# Editing a minibinder against an SRPBCC family protein

The binder covered a target surface made of helix, neighbouring strands and exposed loops, where nonpolar patches lay among polar and charged side chains. The target was an SRPBCC family protein from Microbacteriaceae, and the binder was a helical chain of 71 residues.

Target sequence: MNTIEVRGEVAAPASEVWSLLGDFGGVASWNPFVENARIDGDGIGMTRTVTAAGGARVIERLDVHDDDARHIRYTVELESGARSIADIRLEAGRDDTTAVVWQSIREGALTDEQQNSIIATLRSRIDALAEALTRRCTEERAS

Starting binder: MKYNLAKMTLEEVLEAMREVAEKFTSADEYKRFVLKNLGGFLILNVDKGSVGTEFFEVLDEQMEKIEEANQ

Here is the predicted structure of the unmutated complex.
């Protein structure tokens, strides 16, 4: 098992970050890589079939969802059969900020290049949460 | 034009990112377009060598060029 962890800070309260991250079925609303997400089931064990433009598809199964701990974990399975686990926890910071702690847990050894590529991609996911919250705030004020 | 990401190489994706940048005056709009339309390549390939780092290096480079050209 190889665990890659990225930590990022978002200038929003943990409850607001969780309103996006904790909504398993609503991932397309904030994640720019996602064109469509089809939901099957409800609660723990539910899946989302995520489709990106260009036809990339992954199936993700919800394994942990704890609103009090602000902790979500899901299994990621590519069409190739390759699997990883996404484990994400929020930590409330000072001044209405949130640390997002995003782990990717994978089998097999990774080269430094592979690790750095995964880190860059996870960083982009955290940035997407921050950007989505900024857009939501701007839209509410302009309405 | 839709991209057929399963049949593209990394170099073809990076080239597409550079070519499309000329159509944008906003770095934020460019970023959203690229992640939406070309980011699927990362889903398929992120753990293959340096794909993620090269993708984001070009993204950042093009965003800087757009910002500089439109000040």
């Amino acid at each position: 098992m190889n665990t890659i962890e990225v930590r990022g800070e978002v200038a929003a309260p943990a409850s607001e970050v969780w309103s996006l991250l904790g909504d398993f079925g609503g991932v397309a609303s904030w994640n720019p890589f996602v064109e469509n997400a089809r939901i099957d089931g409800d609660g723990i064990g539910m899946t989302r079939t995520v489709t990106a433009a260009g036809g990339a598809r992954v199936i993700e199964r919800l394994d942990v969802h704890d609103d009090d701990a602000r902790h979500i974990r899901y299994t990621v399975e590519l069409e190739s059969g390759a699997r990883s686990i996404a484990d994400i926890r929020l930590e409330a910071g000072r001044d209405d900020t949130t640390a997002v702690v995003w782990q990717s847990i994978r089998e097999g050894a990774l080269t430094d290049e592979q690790q750095n590529s995964i880190i860059a991609t996870l960083r982009s996911r955290i940035d997407a949460l921050a950007e989505a919250l900024t857009r939501r705030c701007t839209e509410e004020r302009a309405s | 034009m839709k991209y057929n990401l399963a049949k593209m190489t990394l170099e073809e994706v990076l080239e597409a990112m550079r070519e499309v940048a000329e159509k944008f005056t906003s770095a934020d709009e460019y970023k959203r377009f690229v992640l939406k339309n070309l980011g699927g390549f990362l889903i398929l390939n992120v753990d293959k060598g340096s794909v993620g780092t090269e993708f984001f290096e070009v993204l950042d480079e093009q965003m800087e060029k757009i910002e500089e050209a439109n000040q």

All structures and binding outcomes were computed, not measured. Each step edited the template, meaning the best binder so far, and was compared with it.

## Step 1: M17I, S50R

Binder M17, in helix 1, had no steady target contact, while S50, in helix 3, grazed target E113 and S117. Predicted affinity following M17I and S50R turned out higher, and the variant became the template.

I17 stayed off the interface, and R50 rested against target E113. A long, positive side chain may have suited that glutamate, although the edits were not separated.

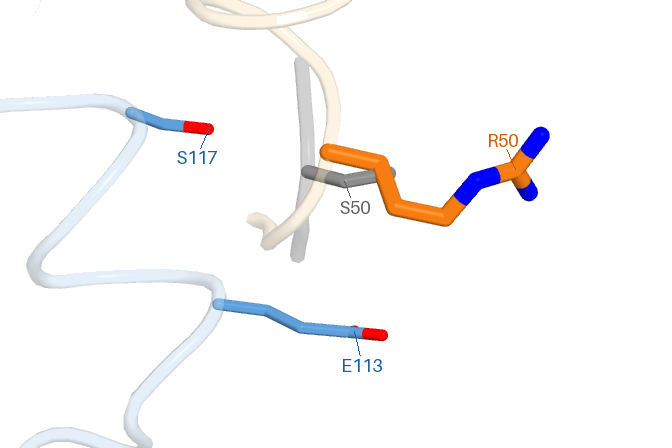
S50R near target E113 and S117, with the old side chain gray, the new one orange and target residues blue. These views use one predicted model apiece and draw its polar contacts as dashes; the description keeps to bonds found in a majority of the models.

## Step 2: L5F, K31D, K36R, D47A

Binder loop residue L5 touched target G54. In helix 2, K31 formed a salt bridge with target E131, and K36 brushed target P32 and A53. Loop residue D47 paired with target R106 and made a backbone hydrogen bond to target Q114. For predicted binding, L5F, K31D, K36R and D47A together were very harmful, and the template stayed.

No reliable complex emerged. Placing an aspartate near target E131 could have introduced repulsion, but the other edits remained possible causes.

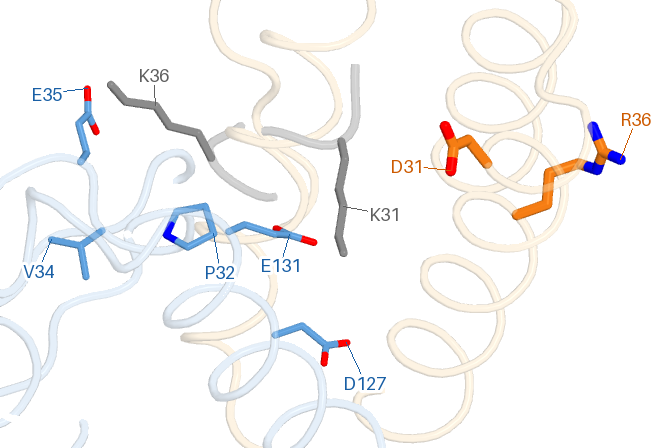
K31D and K36R laid onto the template's pose, near target P32, V34, E35, D127 and E131.

## Step 3: G39R, I43L

In binder helix 2, G39 lightly touched target F33, and I43 lay against target A56. G39R with I43L greatly weakened predicted binding, so neither was kept.

The variant could not be placed with confidence. Arginine may have needed more room than the glycine site offered, a larger change than exchanging isoleucine for leucine.

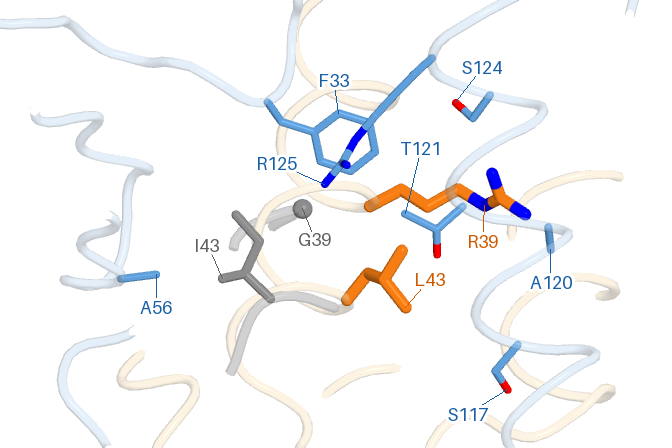
G39R and I43L laid onto the template's pose, near target F33, A56, T121 and S124.

## Step 4: E22K, D28K, T53V, M63A

Binder E22, D28 and M63, one in each helix, lacked steady target contacts. T53, in helix 3, touched target N116. E22K, D28K, T53V and M63A left the binder predicted to bind more tightly, and all four entered the template.

K28 reached target E131, V53 touched target E113 and N116, and binder V46 met target L78, while K22 and A63 stayed clear. Binder K31 and D47 lost their salt bridges, and V51 its hydrogen bond to target S117. Favorable charge near E131 and valine's nonpolar fit against the target helix plausibly outweighed those losses.

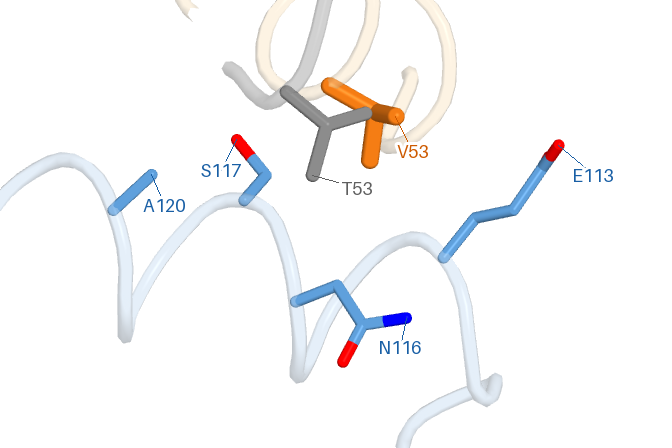
T53V beside target E113, N116, S117 and A120.

## Step 5: Q62E, E67K

Neither Q62 nor E67, in binder helix 3, touched the target steadily. The Q62E/E67K variant was predicted to bind about equally, and the template was retained.

Both new residues remained off the interface, which probably explained why their charges mattered little. Binder I43 picked up target V58 without evident benefit.

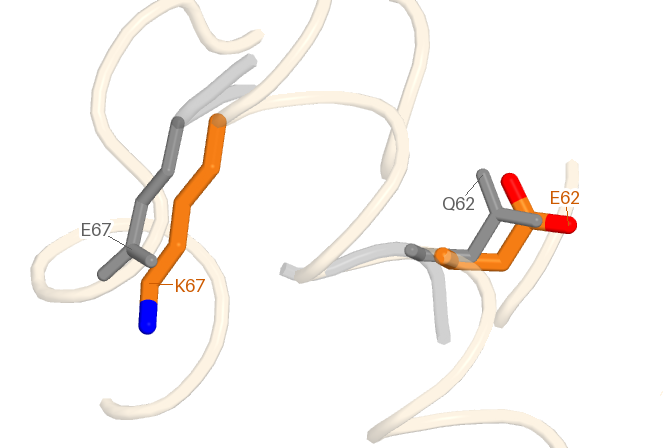
Q62E and E67K, with no target residue close enough to draw.

## Step 6: A6K, N37H, V46P

Binder loop residue A6 had no steady contact, N37 in helix 2 grazed target A53, and loop residue V46 rested on target L78. The A6K/N37H/V46P variant's predicted binding was stronger than the template's, so it took over.

K6 brushed target G54, H37 still grazed target A53, and binder L5 gained contact with A53. P46 kept the contact with target L78. Proline may have stiffened the loop while remaining nonpolar, but the contacts did not single out a cause.

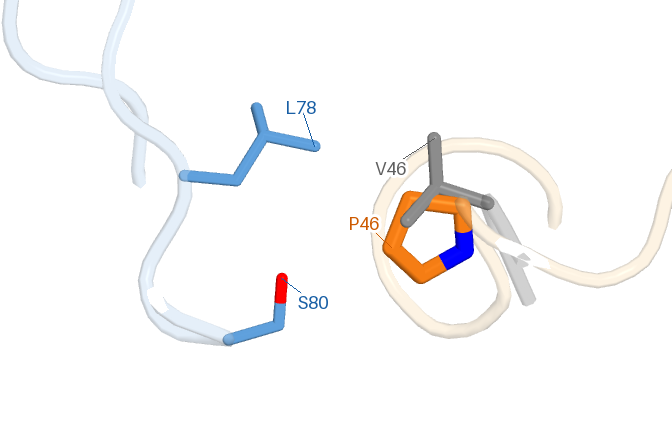
V46P beside target L78 and S80.

## Step 7: K6E, L35I, R50H, F56L

Binder K6 and R50 now only skimmed target G54 and E113, respectively. L35, in helix 2, sat against target P32 and F33, and F56, in helix 3, covered target A120, T121 and S124. Predicted affinity following K6E, L35I, R50H and F56L turned out far lower, and all were discarded.

The binding geometry became uncertain. Reshaping L35 while removing the ring of F56 may have disturbed the nonpolar centre of the interface.

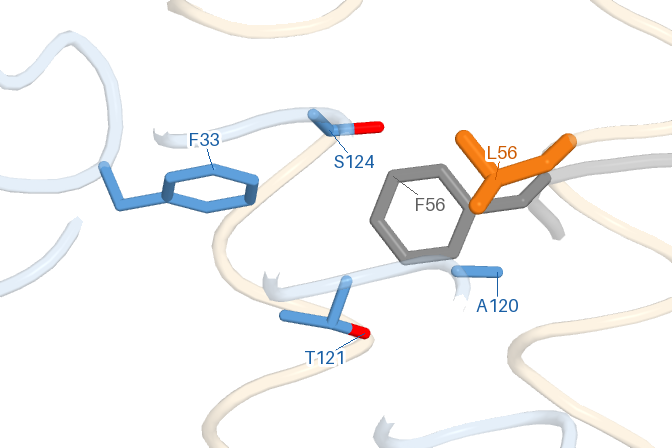
F56L near target F33, A120, T121 and S124.

## Step 8: K6E, R32P, L35M, G52A

Binder K6 grazed target G54, and G52 in helix 3 grazed target S117. In helix 2, R32 touched target R135 despite their like charges, and L35 met target P32 and F33. For computed binding, K6E, R32P, L35M and G52A were severely harmful, leaving the template in place.

No dependable pose was found. Proline removed the like charge but could have distorted helix 2. This variant also shared K6E and the loss of L35 with step 7, so blame could not be assigned.

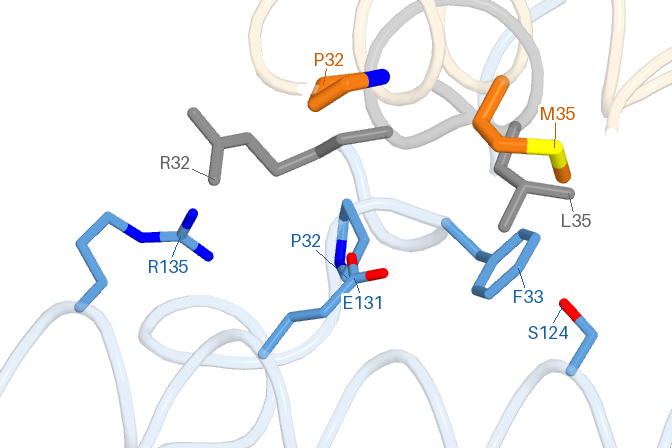
L35M and R32P near target P32, F33, S124, E131 and R135.

## Step 9: K36R, I43M

In binder helix 2, K36 brushed target P32 and A53, while I43 contacted target A56 and V58. K36R with I43M improved predicted binding, and both were carried forward.

R36 formed a salt bridge with target E35, and M43 spread across target A52, A56 and V58. Arginine's reach and methionine's flexible, nonpolar chain both seemed suited to these strand residues. The result suggested that K36R alone had not caused the drop in step 2.

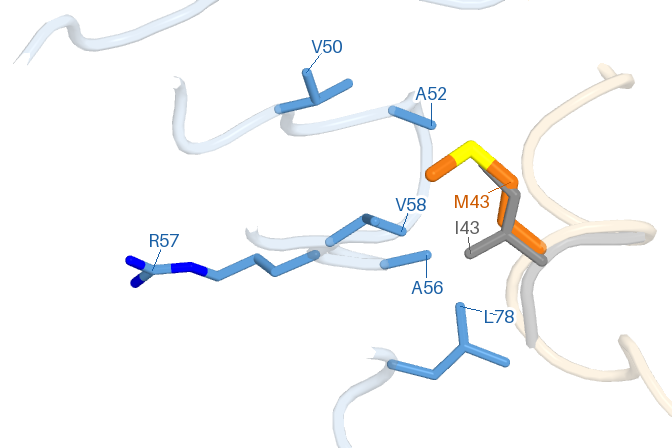
I43M among target V50, A52, A56, V58 and L78.

## Step 10: L5W, L35I

Binder L5 lay on target A53 and G54, and L35 on target P32 and F33. L5W and L35I left the binder predicted to bind far less tightly, and the template stood.

Both replacements kept their partners, and binder K6 and R36 gained hydrogen bonds to the target backbone. However, R36 lost its bridge to target E35, and binder L44 left target A56. Tryptophan's bulk or isoleucine's branching near the backbone may have shifted the fit.

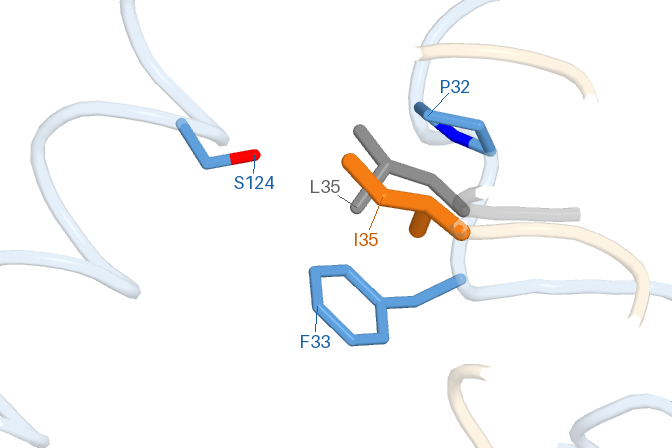
L35I beside target P32, F33 and S124.

## Step 11: M43K, V53I, F56Y

Binder M43 covered target A52, A56 and V58. Along the target helix, binder V53 touched E113, N116 and S117, and binder F56 touched A120, T121 and S124. The M43K/V53I/F56Y variant was predicted to bind much worse and was dropped.

Its position on the target was unresolved. Lysine would have put a charge on a nonpolar patch, while the added methyl and hydroxyl groups could have crowded the helix contact.

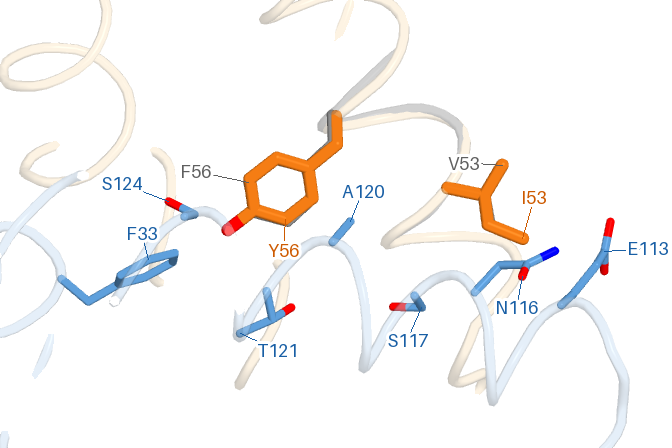
F56Y and V53I laid onto the template's pose, near target F33, E113, N116, S117, A120, T121 and S124.

## Step 12: R36K, E57K, E67K

Binder R36 held the bridge to target E35, whereas E57 and E67 in helix 3 had no steady contacts. The R36K/E57K/E67K variant's predicted binding was on par with that of the template, which was kept.

K36 merely grazed target P32 and A53, binder L5 lost A53, and K57 and K67 stayed clear. The bridge therefore appeared dispensable, unless the other charge changes compensated.

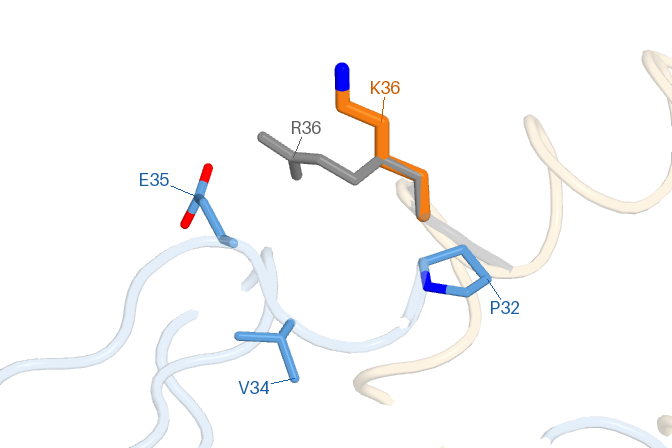
R36K near target P32, V34 and E35.

## Step 13: M43L, R50K

Binder M43 spanned target A52, A56 and V58, and R50 skimmed target E113. Predicted affinity following M43L and R50K turned out essentially unchanged, so the template remained.

L43 retained target A56 and V58, and K50 still skimmed E113. Preserving nonpolar character at one site and positive charge at the other apparently sufficed. Tolerance of leucine also pointed toward G39R as the problem in step 3.

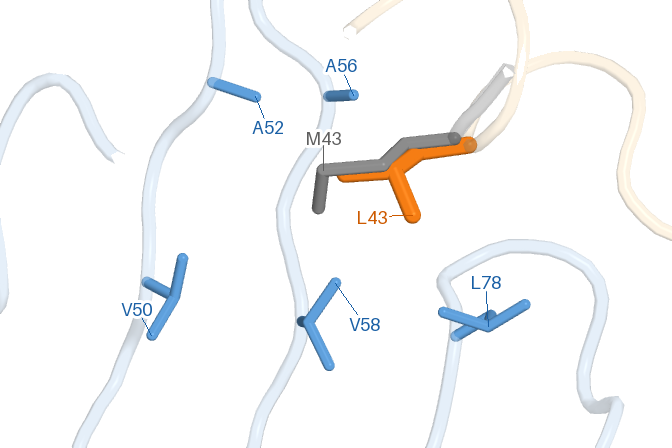
M43L near target V50, A52, A56, V58 and L78.

## Step 14: L5M, G40F

Binder L5 rested on target A53 and G54, while G40 in helix 2 lightly touched target A52, A53 and A56. For predicted binding, L5M with G40F was very harmful, and neither was adopted.

F40 pressed against target A52 and A56, but M5 only brushed A53. Binder R36 lost its salt bridge, L44 lost target A56, and V53 lost target S117. The ring may have wedged the surfaces apart, though the looser contact at position 5 could also have contributed.

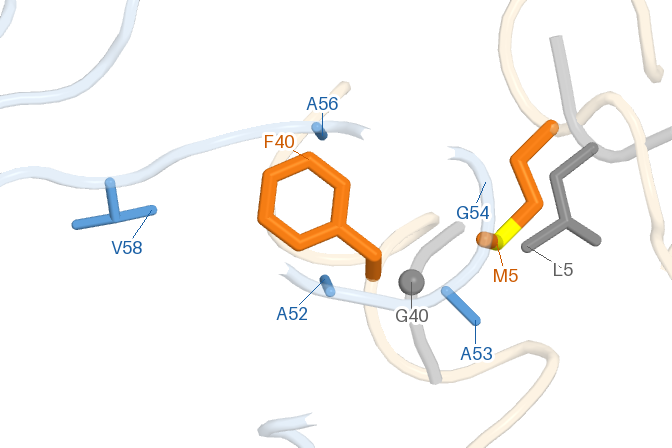
G40F and L5M near target A52, A53, G54, A56 and V58.

## Step 15: G52A, V53T

Binder G52 grazed target S117, and V53 contacted target E113, N116 and S117. G52A with V53T weakened predicted binding, and the template held.

A52 touched target S117, and both it and binder G49 made backbone hydrogen bonds to that serine. Binder F56 gained target F33. Yet T53 kept only target N116, binder K28 left target E131, and the R36 bridge disappeared. Together with step 4, this hinted that valine fitted better than the polar threonine, though neither step isolated it.

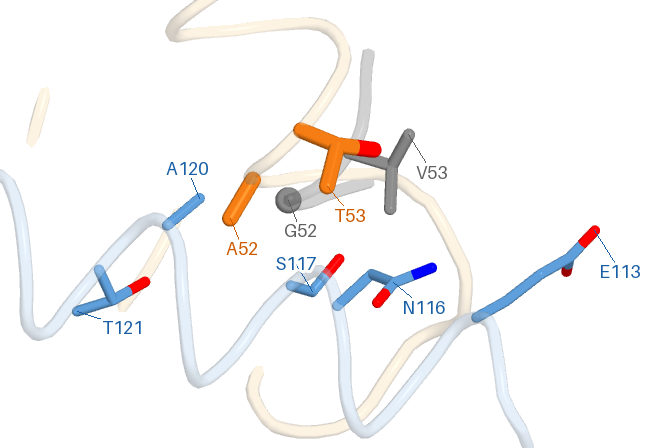
V53T and G52A beside target E113, N116, S117, A120 and T121.

## Step 16: L5M, R36H, M43Q, V53Q

Binder L5 touched target A53 and G54, R36 paired with target E35, M43 covered target A52, A56 and V58, and V53 met target E113, N116 and S117. L5M, R36H, M43Q and V53Q left the binder predicted to bind far less tightly, and they were rejected.

No trustworthy arrangement emerged. Polar glutamines at two nonpolar binder positions offered a plausible explanation, with the other edits possibly adding to the loss.

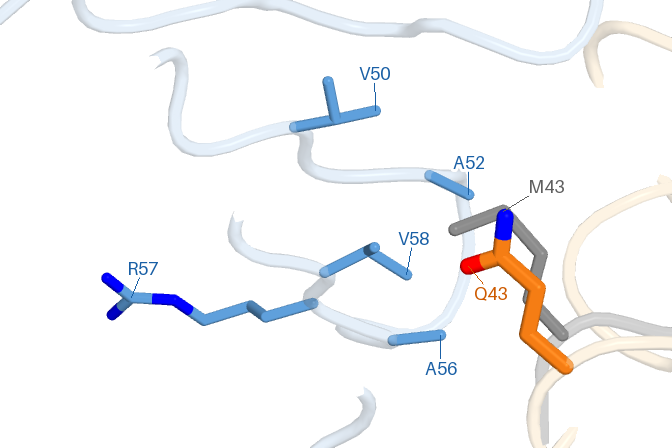
M43Q laid onto the template's pose, near target V50, A52, A56, R57 and V58.

## What the predictions favored

The best design came from step 9 and carried the edits of steps 1, 4, 6 and 9. Its modelled interface was confident, and its predicted binding was far stronger than at the start.

Final binder: MKYNLKKMTLEEVLEAIREVAKKFTSAKEYKRFVLRHLGGFLMLNPDKGRVGVEFFEVLDEQAEKIEEANQ

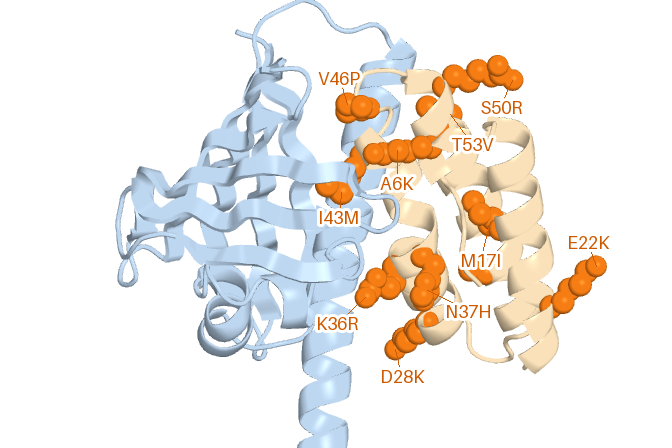
The final complex, with the target pale blue, the binder pale orange and side chains that differ from the start as orange spheres.

The predictions favored well-fitted nonpolar side chains: binder L35 and L42 against target F33, methionine or leucine at 43 over target A56 and V58, L44 at A56, and P46 at target L78. Binder V53 and F56 lined the target helix, L5 covered target A53 and G54, and D47 made a backbone hydrogen bond to target Q114. Positive side chains at binder 28, 36 and 50 suited the acidic edges near target E131, E35 and E113, with lysine tolerated at 36 and 50.

Because edits came in groups, the cautions remained inferences. The predictions disfavored bulky replacements for binder G39 and G40, polar residues at 43 and 53, an acid at 6 or 31, proline at 32, and departures from L5, L35 or F56.